# Substitutions in an antibody against a putative Moritella acyltransferase

The target was a putative acyltransferase from Moritella: MQFQWLKKIENPLVKPFYKQYLPYSRPNKAEHIAVLKEGNNIVACARLRPIGELSLLTGMLVAPDHRGQRLGHHILRHMRPQFQNNKTFTFALPHLEQFYGQHDFYPTTQAPNDIQQRFLAYQKQGKQLLLLGFNDSNQADI

The starting antibody Fv, with heavy (HC) and light (LC) chains each numbered sequentially: VH: QVQLVQSGAEVKKPGASVKVSCKAFGYTFTDYYLHWVRQAPGQGLEWVGWINPHKGRTNYAQKFQGRVTMTRDTSISTAYMELSRLRSDDTAVYYCARGLSFPSKIDIWGQGTMVTVSS VL: DIQMTQSPSSVSASVGDRVTIACRASESVSILLNWYQQRPGKAPQLLIYAADTLASGVPSRFSGSGSGTDFTLTINSLQPEDFATYYCQQGYREPLTFGGGTKLEIK

Co-folded model of the target and the binder:
Amino acid sequence: MQFQWLKKIENPLVKPFYKQYLPYSRPNKAEHIAVLKEGNNIVACARLRPIGELSLLTGMLVAPDHRGQRLGHHILRHMRPQFQNNKTFTFALPHLEQFYGQHDFYPTTQAPNDIQQRFLAYQKQGKQLLLLGFNDSNQADI
Amino acid sequence: QVQLVQSGAEVKKPGASVKVSCKAFGYTFTDYYLHWVRQAPGQGLEWVGWINPHKGRTNYAQKFQGRVTMTRDTSISTAYMELSRLRSDDTAVYYCARGLSFPSKIDIWGQGTMVTVSS
Amino acid sequence: DIQMTQSPSSVSASVGDRVTIACRASESVSILLNWYQQRPGKAPQLLIYAADTLASGVPSRFSGSGSGTDFTLTINSLQPEDFATYYCQQGYREPLTFGGGTKLEIK
Repeated sequence: MQFQWLKKIENPLVKPFYKQYLPYSRPNKAEHIAVLKEGNNIVACARLRPIGELSLLTGMLVAPDHRGQRLGHHILRHMRPQFQNNKTFTFALPHLEQFYGQHDFYPTTQAPNDIQQRFLAYQKQGKQLLLLGFNDSNQADI
Repeated sequence: QVQLVQSGAEVKKPGASVKVSCKAFGYTFTDYYLHWVRQAPGQGLEWVGWINPHKGRTNYAQKFQGRVTMTRDTSISTAYMELSRLRSDDTAVYYCARGLSFPSKIDIWGQGTMVTVSS
Repeated sequence: DIQMTQSPSSVSASVGDRVTIACRASESVSILLNWYQQRPGKAPQLLIYAADTLASGVPSRFSGSGSGTDFTLTINSLQPEDFATYYCQQGYREPLTFGGGTKLEIK
């Protein structure tokens, strides 16, 4: 498996992958896109969406025929240096709380207004999500 | 007019400590990591570590672990770096610098503080 | 730690020349490579980030390229104000590490 942050010109390469497996999650031009490749084939993706000086981790997708190989953990480990304490957030399905917790994303009620407004919009659509914030400072306190 | 303004030059003897200040202007101090980078005379740039001013969390390069302490006072938008048990090879210009993500980079640098360690 | 190697360590060139500076990482840093310009007696300034993206206000005669381990900074039509030392820096993971610098001297 080969990890890569895509160049801007390469971003369209993930569009068929999202359209096939996660059609609700459409990449946009402002996002930074990380991929895992097997040979020339994209098998996992995730994106960082800038929101001012904040970022939203979104679009976590592992190809169905590659699930169970810990590729979600693999891609997040490589992305992690670009996460910032109290500035990187994700909206997670409840059953994924432990998965994101292994990468230092924890439930928070202290998110900045821009993040909270986006989260509320998803909840008004009836989506059952958790608002998680990245914070590796909690490990140093132990 | 975003800027970082540092305290003046320091001359110290080996074994002493130095504390350099860095005051932020023109942006929300707690919203950005602040890095410290040093440059020995005629040499390149060396990362010392960062502080997140929001809660005061720090991360130090292994070389400085145990000798450096980074702190801040959010009421005056000021960060501090203290380096203890100074040696002659700690002689350098010390920069504070505002960090941005993706990629981890520095966009605004202070003017630098010369720290000279001599007997 | 990721080691960053720059070459050449210095170069002399004339106004109007094209200059290329290389940066090599000891392991892949993807596109997460930044360039800084440091004029004599001044703090460094961000020039290029994410391998090829110019920072705000940077003239178009500067360009960057590369991914993985091999990166280049190119200055087209060198100007007198380009006399400076140039540093690459990987932002892939901590500790952040810099190349040793390339001093550009104008003939």

Every structure and effect on binding described here was computed, and none was measured experimentally.

## Round 1: HC p.Tyr32Asn + p.His54Thr + p.Phe102Ser

These substitutions were predicted to be very harmful. In the starting antibody, HC Phe102 in CDR-H3 packed against target Trp5, His32 and Gln82, HC His54 hydrogen-bonded to target Asn86, and HC Tyr32 grazed target Glu53 and Lys87. The variant could not be placed reliably, perhaps because three small polar groups could not cover the surface the rings had. The starting antibody remained the working design.

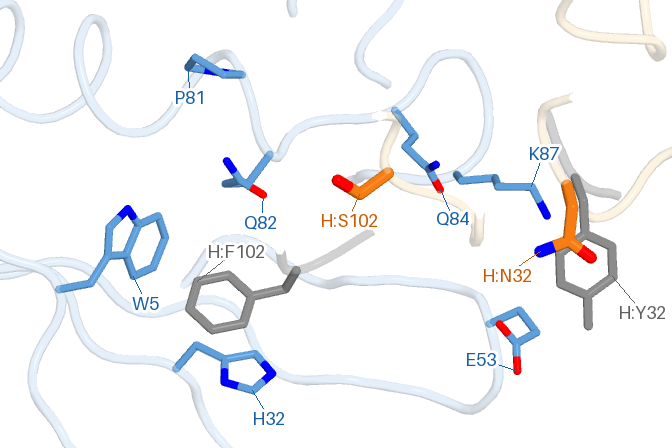
HC p.Phe102Ser + p.Tyr32Asn overlaid on the earlier pose, with old side chains gray, new ones orange, and target Trp5, His32, Glu53, Pro81, Gln82, Gln84 and Lys87 blue. These views use one predicted model apiece and draw its polar contacts as dashes; the text follows the consensus of the predictions, so the two can differ.

## Round 2: HC p.Asn52Ser + p.Leu100Phe

The modelled interaction became much weaker. HC Asn52 had only brushed target Asn85, and HC Leu100 target Glu53 and Gln84. Such faint contacts did not explain why the variant lacked a dependable pose.

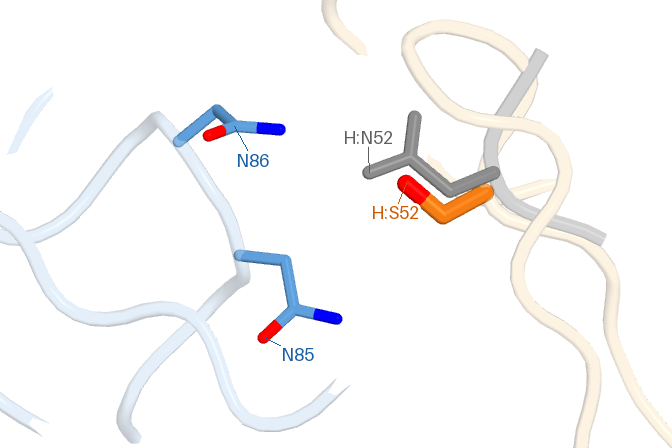
HC p.Asn52Ser on the earlier pose, beside target Asn85 and Asn86.

## Round 3: HC p.Asp31Ile + p.Tyr33Ser + LC p.Tyr92His

This combination was expected to hurt badly. HC Asp31 had rested against target Lys87 and LC Tyr92 against target Phe3, while HC Tyr33 skimmed target Asn85. No trustworthy arrangement emerged. Removing a negative charge beside a lysine and shrinking an aromatic partner may both have contributed.

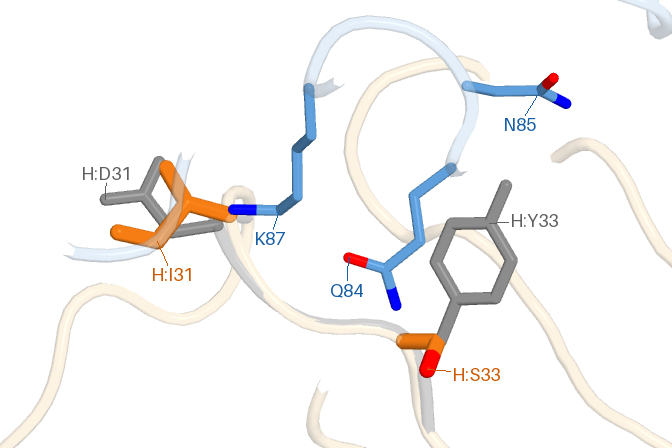
HC p.Asp31Ile + p.Tyr33Ser on the earlier pose, with target Gln84, Asn85 and Lys87.

## Round 4: HC p.Asn52Ser + LC p.Ile31Leu + LC p.Arg93Lys

The trio was predicted to destabilize the complex severely. LC Ile31 had lain against target Trp5 and Lys7, whereas HC Asn52 and LC Arg93 hardly reached target Asn85 and Pro81, respectively. The new contacts were uncertain. Leucine's different branching may have mattered, as may the HC serine shared with round 2.

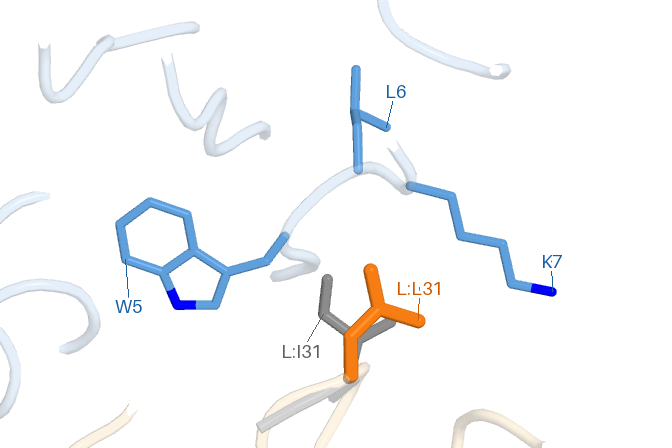
LC p.Ile31Leu with target Trp5, Leu6 and Lys7.

## Round 5: HC p.Ser101Gly + p.Phe102Leu + LC p.Glu94Tyr

Predicted binding weakened sharply. HC Ser101 had packed against target Gln84, while LC Glu94 had no consistent partner. No reliable pose resulted, possibly because glycine loosened CDR-H3 and leucine lacked the flat face that HC Phe102 offered target Trp5 and His32.

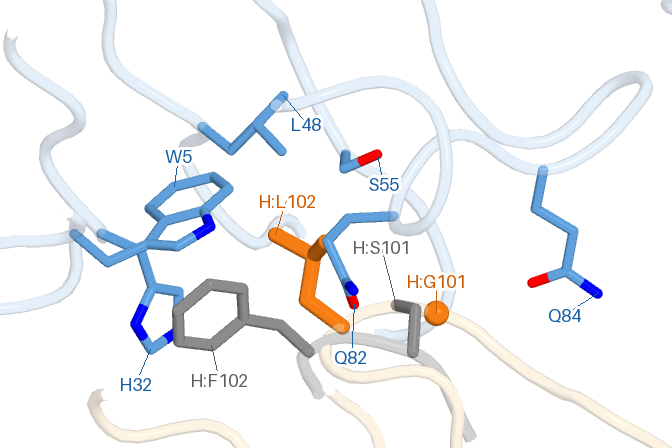
HC p.Phe102Leu + p.Ser101Gly with target Trp5, His32, Leu48, Ser55, Gln82 and Gln84.

## Round 6: HC p.Phe102Leu + p.Pro103His

This pair was predicted to be highly harmful. HC Pro103 had only grazed target Gln82, but proline restricts the backbone and may have positioned the neighbouring ring. With both replaced, the antibody's placement was unresolved.

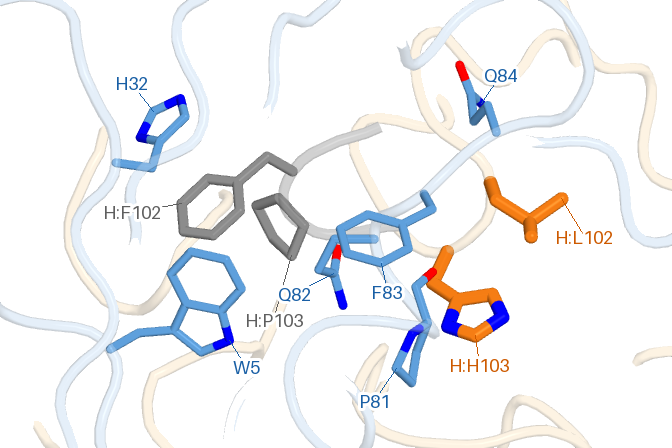
HC p.Phe102Leu + p.Pro103His on the earlier pose, with target Trp5, His32, Pro81, Gln82, Phe83 and Gln84.

## Round 7: HC p.His54Arg + p.Ser101Ala + p.Pro103Ser

The modelled complex was greatly destabilized. The substitutions removed the histidine bonded to target Asn86, the hydroxyl beside target Gln84 and the CDR-H3 proline. Without a credible pose the cause stayed unclear, but keeping HC Phe102 was evidently not sufficient.

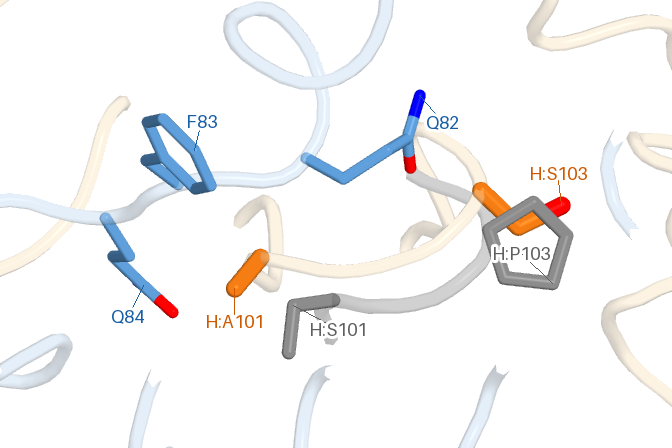
HC p.Ser101Ala + p.Pro103Ser with target Gln82, Phe83 and Gln84.

## Round 8: HC p.Asp31Gln + p.Tyr33Lys + p.Phe102Gly

These changes were expected to hurt considerably, and no convincing pose formed. Glycine left no side chain to meet target Trp5, His32 and Gln82. CDR-H1 also became more positive, which may have been unfavorable near target Lys87.

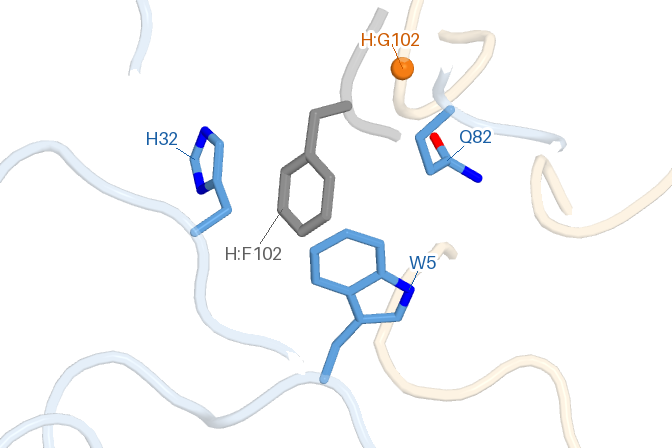
HC p.Phe102Gly on the earlier pose, with target Trp5, His32 and Gln82.

## Round 9: HC p.Pro103Ser + p.Ser104Pro + LC p.Arg93Ser

A much weaker modelled interaction followed. HC Ser104 had hydrogen-bonded to the backbone of target Pro81 and, through its own backbone, to target Gln82. The other two residues barely met that helix. Proline has neither a hydroxyl nor a backbone NH, which could explain why the variant found no clear placement.

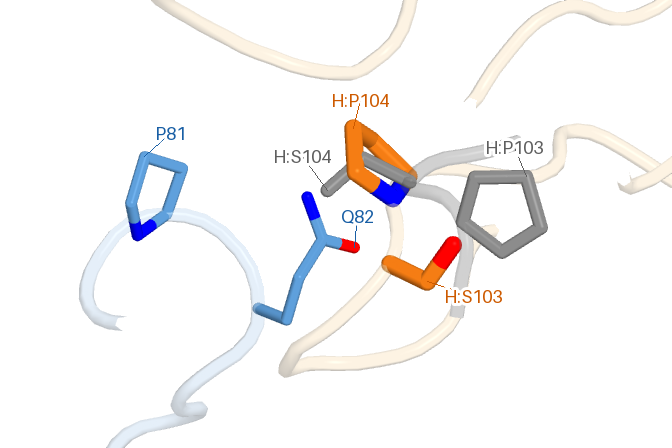
HC p.Ser104Pro + p.Pro103Ser on the earlier pose, with target Pro81 and Gln82.

## Round 10: HC p.Tyr32Ser + p.Gly99Ile

This pair was predicted to be helpful, and both substitutions entered the working design. HC Ser32 hydrogen-bonded to target Lys87, which the tyrosine had only brushed. HC Ile99 made a backbone hydrogen bond to target Gln84, where glycine had no steady contact, so its branched side chain may have acted by restraining the loop.

Elsewhere, HC Asp31 gained packing against target Asn86, and HC Tyr33 and Asn52 gained hydrogen bonds to target Asp136 and Ser137, respectively. Neither substitution could be credited alone.

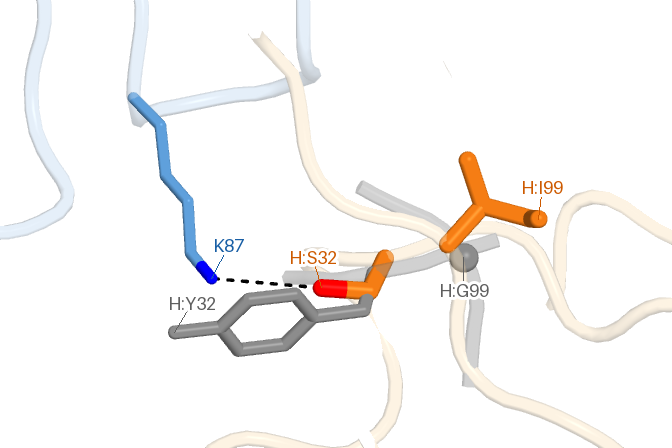
HC p.Tyr32Ser + p.Gly99Ile with target Lys87, the old binder overlaid on the new pose.

## Round 11: HC p.Asp31Asn + p.Arg57Thr

Against the new working design, the pair was predicted to be strongly destabilizing. HC Asp31 had packed against and hydrogen-bonded to target Asn86, and HC Arg57 had formed a salt bridge with target Asp136. Short, neutral threonine could not replace that bridge, a plausible reason for the ill-defined pose.

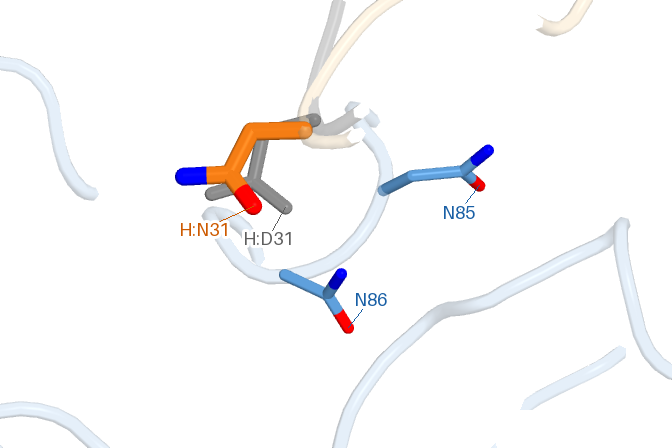
HC p.Asp31Asn on the earlier pose, with target Asn85 and Asn86.

## Round 12: HC p.Arg98Asp + p.Phe102Thr

The modelled interaction grew far weaker. HC Arg98 had formed a salt bridge with target Glu53 while lying near the like charge of target Lys87. The new geometry was uncertain, but aspartate may have repelled that glutamate, and threonine removed the aromatic surface beside target Trp5.

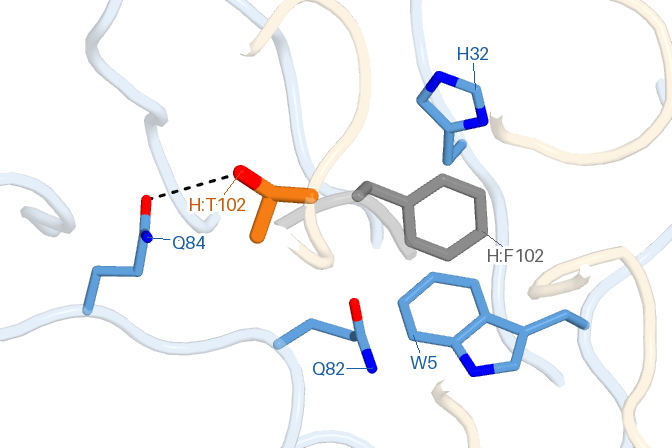
HC p.Phe102Thr with target Trp5, His32, Gln82 and Gln84.

## Round 13: HC p.Arg98Tyr + p.Phe102Met

These replacements were expected to hurt greatly, and gave no dependable pose. Tyrosine avoided a charge reversal but still surrendered the bridge to target Glu53. Flexible methionine, although hydrophobic, may have packed less well than a ring against target Trp5 and His32.

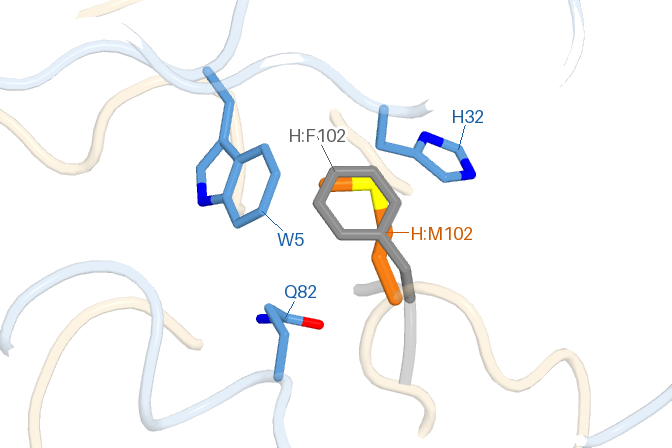
HC p.Phe102Met with target Trp5, His32 and Gln82.

## Round 14: HC p.Tyr33Asn + p.Asn52Thr + p.Ile99Ser

The set was predicted to be very harmful. HC Tyr33 had hydrogen-bonded to target Asp136, HC Asn52 to target Asp136 and Ser137, and the HC Ile99 backbone to target Gln84. New contacts could not be assigned. The replacements were all polar, but the first two may have lacked the necessary reach.

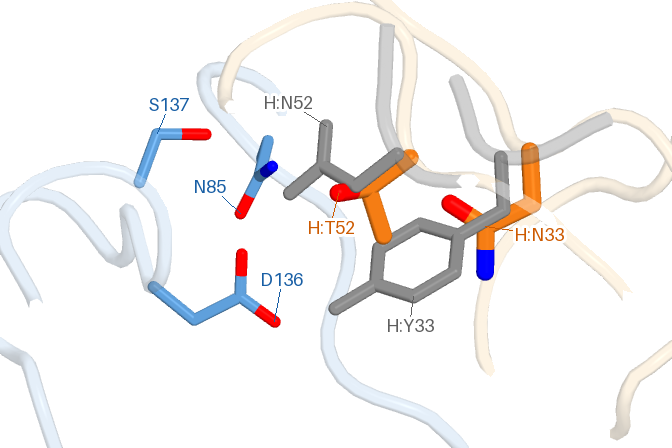
HC p.Asn52Thr + p.Tyr33Asn on the earlier pose, with target Asn85, Asp136 and Ser137.

## Round 15: HC p.Ser32Tyr + p.His54Arg + p.Ser104Leu

The trio was predicted to stabilize the complex greatly and was carried into the working design. Where serine had bonded only to target Lys87, the restored HC Tyr32 hydrogen-bonded to target Glu53 and Lys87 and packed against the lysine. HC Leu104 traded serine's hydrogen bond to target Pro81 for packing against it, a good match for a nonpolar ring, and kept the backbone bond to target Gln82.

HC Arg54 retained histidine's packing against target Ser137 but not its hydrogen bond. HC Asp31 stopped packing against target Asn86, and HC Arg98 lost both its bridge to target Glu53 and its closeness to target Lys87. The added packing may have outweighed the lost bonds, though no substitution was tested alone.

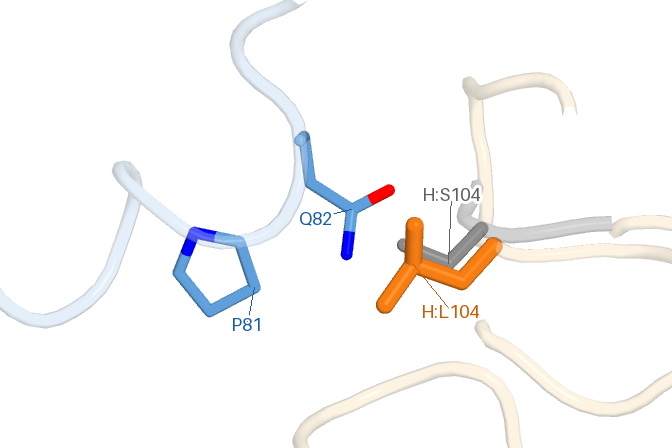
HC p.Ser104Leu with target Pro81 and Gln82.

## Round 16: HC p.Phe102Leu + LC p.Thr53Asn

The modelled interaction weakened drastically, leaving no reliable pose. LC Thr53 had no regular target contact, so losing the ring against target Trp5, His32 and Gln82 was the likelier cause.

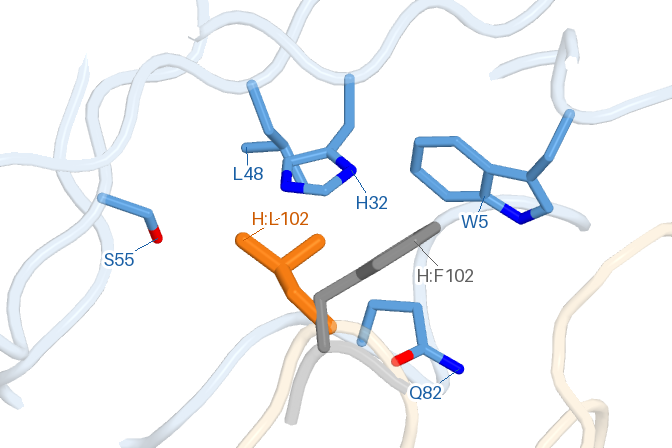
HC p.Phe102Leu with target Trp5, His32, Leu48, Ser55 and Gln82.

## The final design and what the predictions favored

The round 15 design ranked best, with far stronger predicted binding than the start. It differed from the start by HC p.His54Arg + p.Gly99Ile + p.Ser104Leu.

Its sequence was: VH: QVQLVQSGAEVKKPGASVKVSCKAFGYTFTDYYLHWVRQAPGQGLEWVGWINPRKGRTNYAQKFQGRVTMTRDTSISTAYMELSRLRSDDTAVYYCARILSFPLKIDIWGQGTMVTVSS VL: DIQMTQSPSSVSASVGDRVTIACRASESVSILLNWYQQRPGKAPQLLIYAADTLASGVPSRFSGSGSGTDFTLTINSLQPEDFATYYCQQGYREPLTFGGGTKLEIK

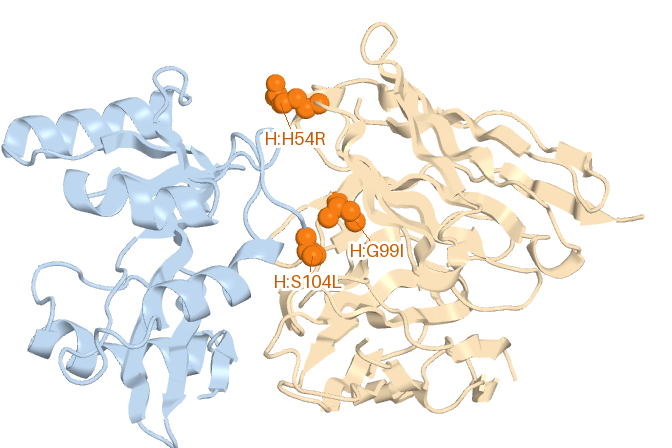
The whole final complex, with the target pale blue, the binder pale orange and side chains differing from the start as orange spheres.

The predictions favored aromatic and aliphatic side chains around target Trp5, supplied by HC Phe102, LC Leu32 and LC Tyr92, with LC Ile31 against target Lys7. At the target helix, they favored nonpolar HC Leu104 against target Pro81, and hydrogen bonds to target Gln82 from HC Ser101 and the backbones of HC Leu104 and LC Gly91.

Polar partners suited the rest of the site: HC Tyr32 for target Glu53 and Lys87, HC Tyr33 and Asn52 around target Asp136, and positive HC Arg57, finally bridged to target Asp141.

The predictions disfavored every variant lacking HC Phe102, Pro103, Tyr33 or Asn52, and those that removed the charge of HC Arg57 or Arg98. Because substitutions always came in groups, these preferences applied to combinations: HC Arg54 appeared both in a heavily disfavored variant and in the best design.